The target is a DUF2493 domain-containing protein from Paenibacillus.

Target sequence: MTTIAIFGSRHYPKLNLVVEYVKSLSDDTIVISRGTRGVDHVAHVTAHFRGLLSRQFPAKYNENGNSAIYLSNVQVVSEAEMLVAFWDGKSTGTLQTIEVGYQHEKPVTIYGPDGEILENPLLT

Starting minibinder: SKEREEAKKRENKLFAEQAEKMIKEQNLTEEEIKSLKKIATLLADGKEDEADAEYRKFAEKFFATYIKFEIDFVKYLKENGLEPPDDQ

All structures and binding outcomes described here are computed, and none is measured.

## Step 1: A59Y

A59Y makes a much poorer predicted binder. The binder's A59, in helix 3, rests against target V45. Tyrosine keeps that contact and reaches target H41, but binder R56 loses both its packing on H41 and its hydrogen bond to the target's G35 backbone. The large ring probably crowds a spot suited to a small side chain. The starting design stays.

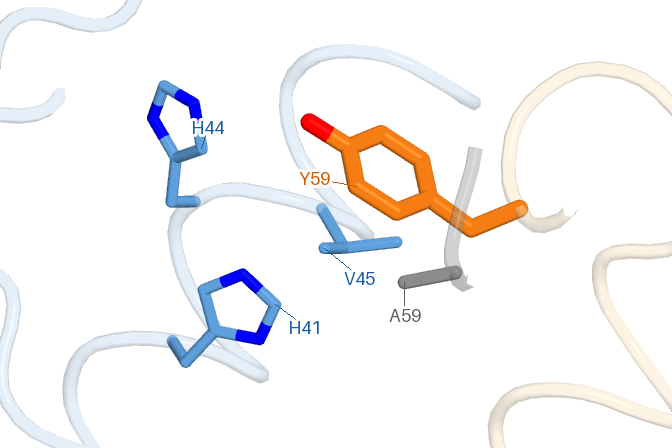
A59Y near target H41, H44 and V45, with the old side chain in gray, the new one in orange and target residues in blue. Each close-up shows one of several predicted models, with close polar atoms joined by dashes; the discussion ignores those that don't recur across predictions.

## Step 2: D52E, F63Y, V74E

Together, D52E, F63Y and V74E are expected to help. In binder helix 4, Y63 keeps the phenylalanine's packing on target V45, T46 and F49 and adds a hydrogen bond to T46. E74 likewise lies against target H11, as valine did, and now hydrogen-bonds to it. E52, in helix 3, only grazes target R37.

Adding polar bonds while preserving packing may explain the gain, though no single mutation can be credited. All three are carried forward.

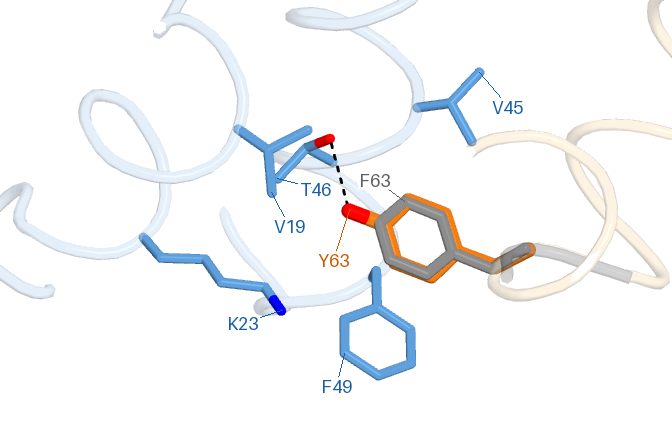
F63Y with target V19, K23, V45, T46 and F49.

## Step 3: R56K, P84E, D86K

The variant with R56K, P84E and D86K is a poorer predicted binder than the best design so far. K56 still lies on target H41 but lacks arginine's hydrogen bond to the G35 backbone. In the binder's tail, E84 trades proline's contact with target H11 for a hydrogen bond to the R10 backbone, and comes near the like charge of target D88. K86 hardly reaches the target. The lost bond and the repulsion are both plausible costs, and the mutations are dropped.

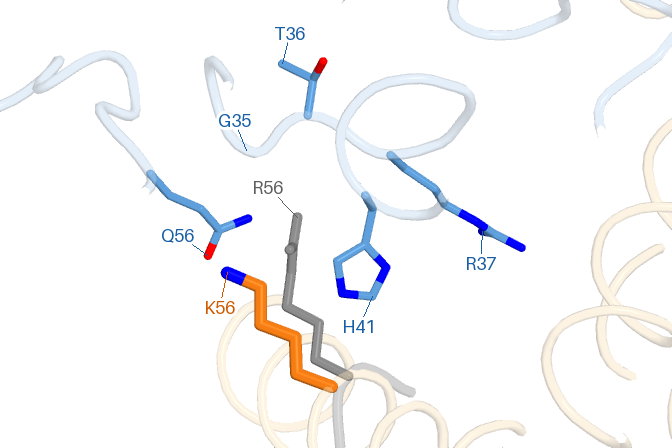
R56K with target G35, T36, R37, H41 and Q56.

## Step 4: E70I, E83R, D87Q

E70I, E83R and D87Q are expected to hurt badly. Isoleucine cannot form the salt bridge that E70, in binder helix 4, makes with target R37, and the tail loses D87's backbone hydrogen bond to target G93. The binder shifts on the target, putting I70 on target V45 and R83 on target H44, so these new contacts belong to a different pose. None of the three is kept.

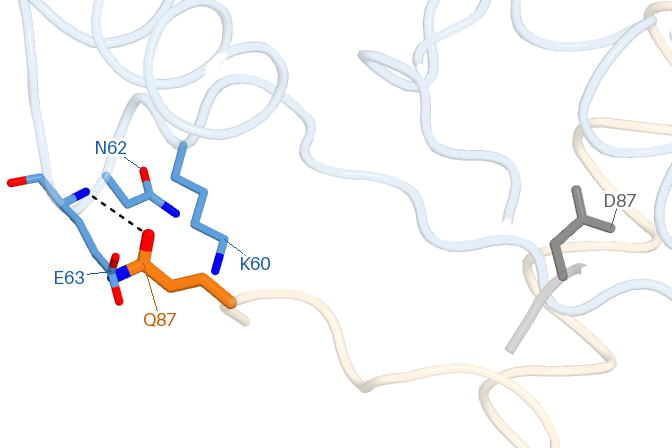
D87Q, with the old binder laid onto the new pose and target K60, N62 and E63 drawn.

## Step 5: A59T, E70D, E83Y

Combining A59T, E70D and E83Y gives a far poorer predicted binder. T59 leaves target V45 to hydrogen-bond with H41, and binder R56 again stops packing on that histidine. D70 keeps its negative charge but lies on target L15 without bridging to R37, perhaps because it is too short. Y83 picks up target H11, and binder E60 loses target H48. The result fits a preference for alanine at 59 and glutamate at 70 without separating the two. The set is discarded.

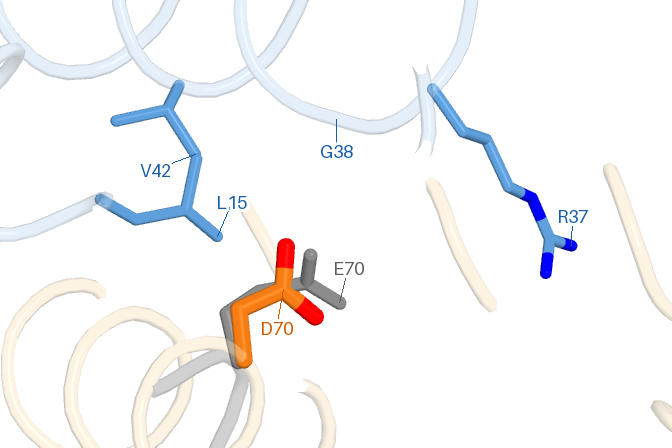
E70D with target L15, R37, G38 and V42.

## Step 6: K13E

Predicted binding is essentially unchanged by K13E. Neither residue at this position in binder helix 1 makes a lasting contact with the target, which probably explains why reversing the charge matters so little. The lysine stays.

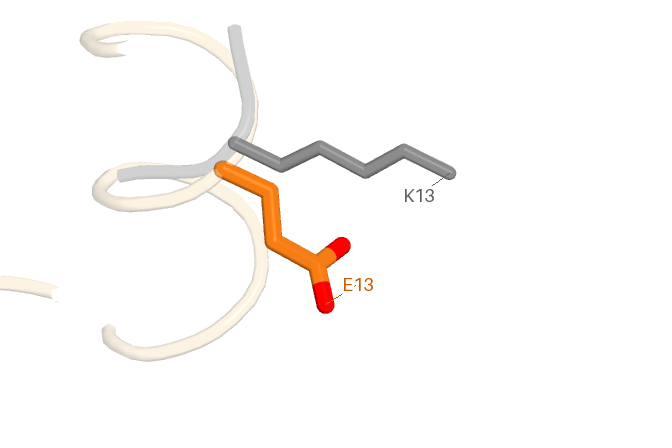
K13E, with no target residue close enough to draw.

## Step 7: R56K, E74Q, E83K

R56K, E74Q and E83K together are expected to hurt. K56 once more lacks the bond to the target's G35 backbone, which may need arginine's longer reach and broad guanidinium group. Q74 packs on target H11 and L15 but gives up the hydrogen bond to H11, and K83 has no stable partner. The two lost bonds are likely contributors, and the best design so far stands.

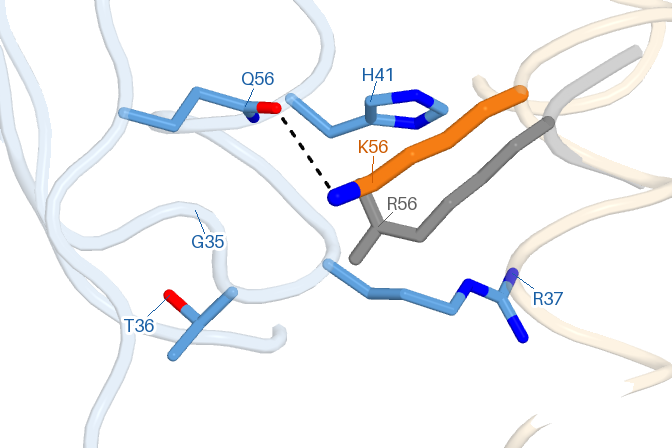
R56K with target G35, T36, R37, H41 and Q56.

## Step 8: E11D, E70Q, L77D

With E11D, E70Q and L77D, the design is a much poorer predicted binder. It cannot be placed on the target with confidence, so its new contacts are unknown. Before the change, binder E11 and E70 form salt bridges with target R10 and R37, respectively, and L77 brushes target H11. Shortening one acid and neutralizing the other could disturb both bridges, but this is conjecture. The mutations are dropped.

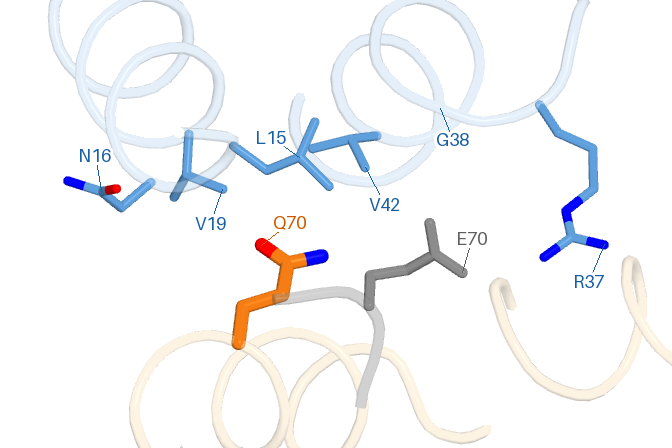
E70Q, laid onto the earlier design's pose, with target L15, N16, V19, R37, G38 and V42.

## Step 9: M22F, Y63P, E74V

The set M22F, Y63P and E74V is expected to hurt. P63 retains only target F49, losing the packing on V45 and T46 and the hydrogen bond to T46. Proline may also strain helix 4. V74 touches target H11, P13 and L15, but its side chain cannot hydrogen-bond. F22, in helix 1, stays clear of the target. The extra nonpolar contacts apparently fail to repay the losses, and nothing is carried forward.

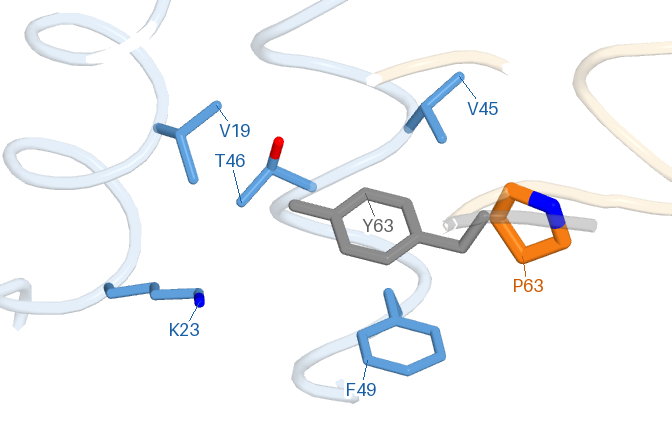
Y63P with target V19, K23, V45, T46 and F49.

## Step 10: A16I, E60M, D86P

A16I, E60M and D86P yield a better predicted binder. In binder helix 3, M60 gives up glutamate's hydrogen bond to target H48 but packs on both H48 and V45. A flexible, nonpolar side chain plausibly suits this patch. I16, in helix 1, does not contact the target, and P86 only skims target T92, though it might stiffen the tail. Binder E52 also settles against target R37. Credit cannot be divided among the three, and all enter the best design so far.

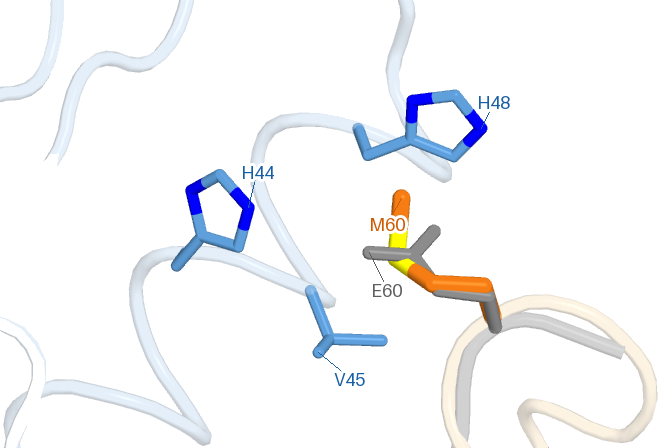
E60M with target H44, V45 and H48.

## Step 11: Y55Q, Y63K, P86T

A poorer predicted binder results from Y55Q, Y63K and P86T. In binder helix 3, Q55 replaces the ring's packing on target R37 with a hydrogen bond. K63 lies along target V45, H48 and F49 but loses T46, while binder M60 slips off V45. T86 gains backbone hydrogen bonds with target T92. The new polar contacts seem not to make up for two lost aromatic rings, so the set is dropped.

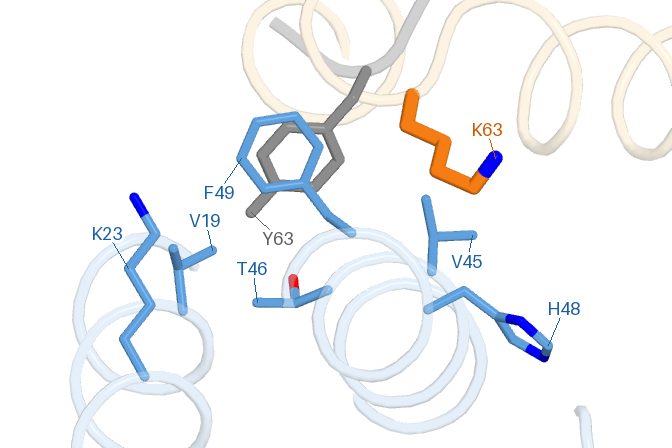
Y63K with target V19, K23, V45, T46, H48 and F49.

## Step 12: K34A

K34A is expected to make little difference. This position in binder helix 2 has no lasting target contact as either lysine or alanine. Binder K8 no longer sits near the like charge of target R10, but with no evident benefit. K34 stays.

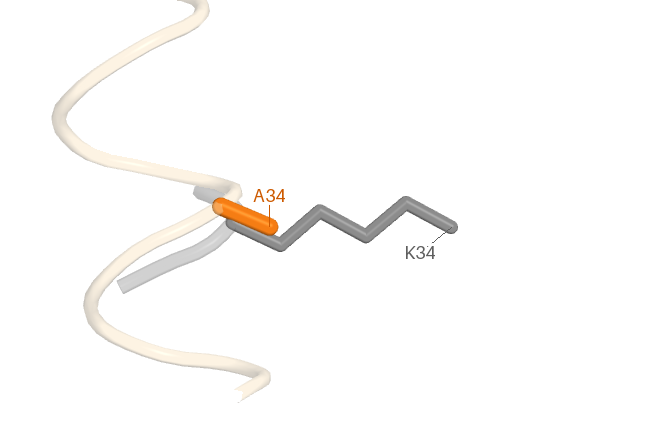
K34A, with no target residue near enough to show.

## Step 13: L82F

On its own, L82F is expected to help. In the best design so far, L82 in the binder's tail has no stable contact, whereas phenylalanine packs on target H11. The tail's last residue, Q88, also gains a backbone hydrogen bond with target R10. The aromatic ring probably covers the histidine better and may help seat the tail. L82F is kept.

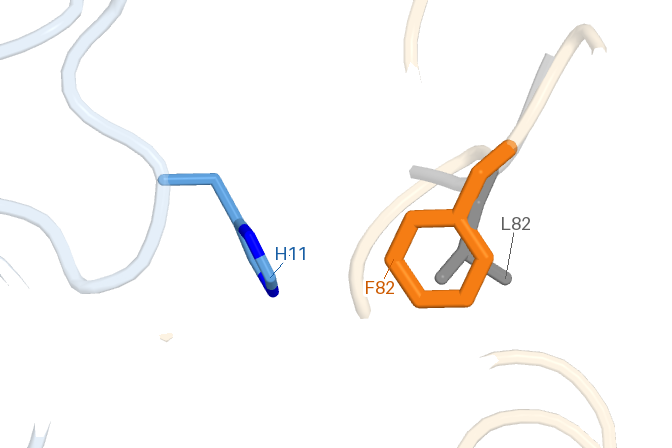
L82F with target H11.

## Step 14: E52Y, E74M, Q88R

E52Y, E74M and Q88R make a poorer predicted binder. By now binder E52 packs on target R37 and forms a salt bridge with it, while tyrosine scarcely reaches it. M74 packs on target H11 and L15 without the hydrogen bond to H11, as glutamine and valine did. R88 loses the packing and backbone bond with target R10, possibly through charge repulsion. Binder E11 picks up bonds to target H11 and R37, apparently too little to compensate. The set is discarded.

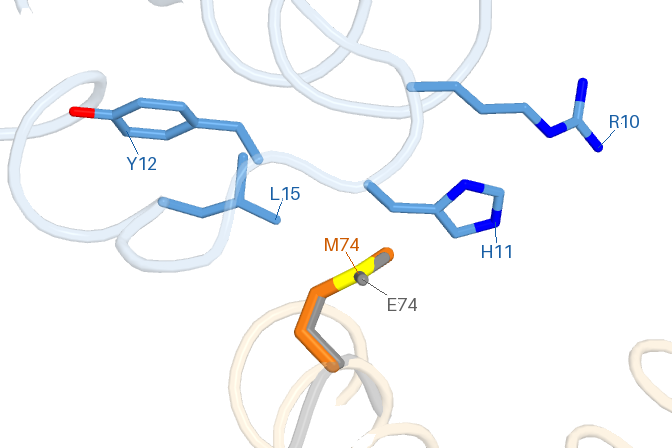
E74M with target R10, H11, Y12 and L15.

## Step 15: E52D

E52D leaves predicted binding about the same. The shorter aspartate loses the packing on target R37 but keeps the salt bridge, suggesting that charge matters more than length here. E52 is retained.

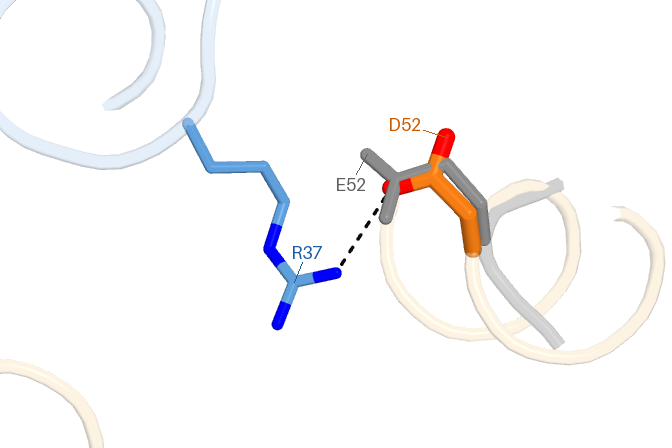
E52D with target R37.

## Step 16: E11Q, E52D, Y55F

Taken together, E11Q, E52D and Y55F are expected neither to help nor to hurt. Binder Q11 exchanges the salt bridge with target R10 for a hydrogen bond and packing with target H11. D52 still bridges to target R37, and F55 still packs on it, so the tyrosine hydroxyl looks dispensable. The best design so far is unchanged.

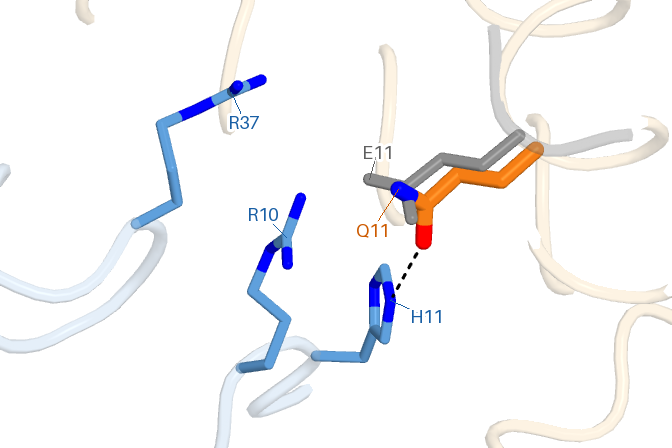
E11Q with target R10, H11 and R37.

## The final design

The best design overall comes from step 13 and carries A16I, D52E, E60M, F63Y, V74E, L82F and D86P. It is a far better predicted binder than the start, with a confidently modelled interface.

Final sequence: SKEREEAKKRENKLFIEQAEKMIKEQNLTEEEIKSLKKIATLLADGKEDEAEAEYRKFAMKFYATYIKFEIDFEKYLKENGFEPPPDQ

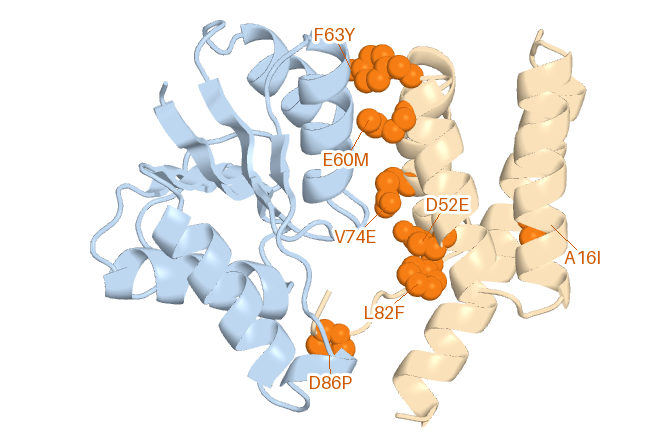
The whole final complex, with the target in pale blue, the binder in pale orange and side chains that differ from the start as orange spheres.

## What this target wants

On the target helix bearing H41, V42, V45, T46, H48 and F49, the predictions favor close packing with well-placed hydrogen bonds. The binder supplies a small A59, a nonpolar M60, Y63 bonded to T46, Y66 bonded to H41, and R56 reaching the G35 backbone.

Around target R37, they favor an acid at binder position 52 and an aromatic ring at 55. Glutamate also looks best at 70, although it packs on target V42 in the final model and was never replaced alone. Target H11 appears to suit a hydrogen bond from binder E74 and cover from F82, while the binder's tail backbone bonds to target R10 and T92.

The predictions argue against bulk at binder position 59 and, less firmly because the mutations came in groups, against lysine at 56, loss of the ring at 63, and replacement of E70 or E74. Single changes away from the interface, at 13 and 34, bring no predicted gain.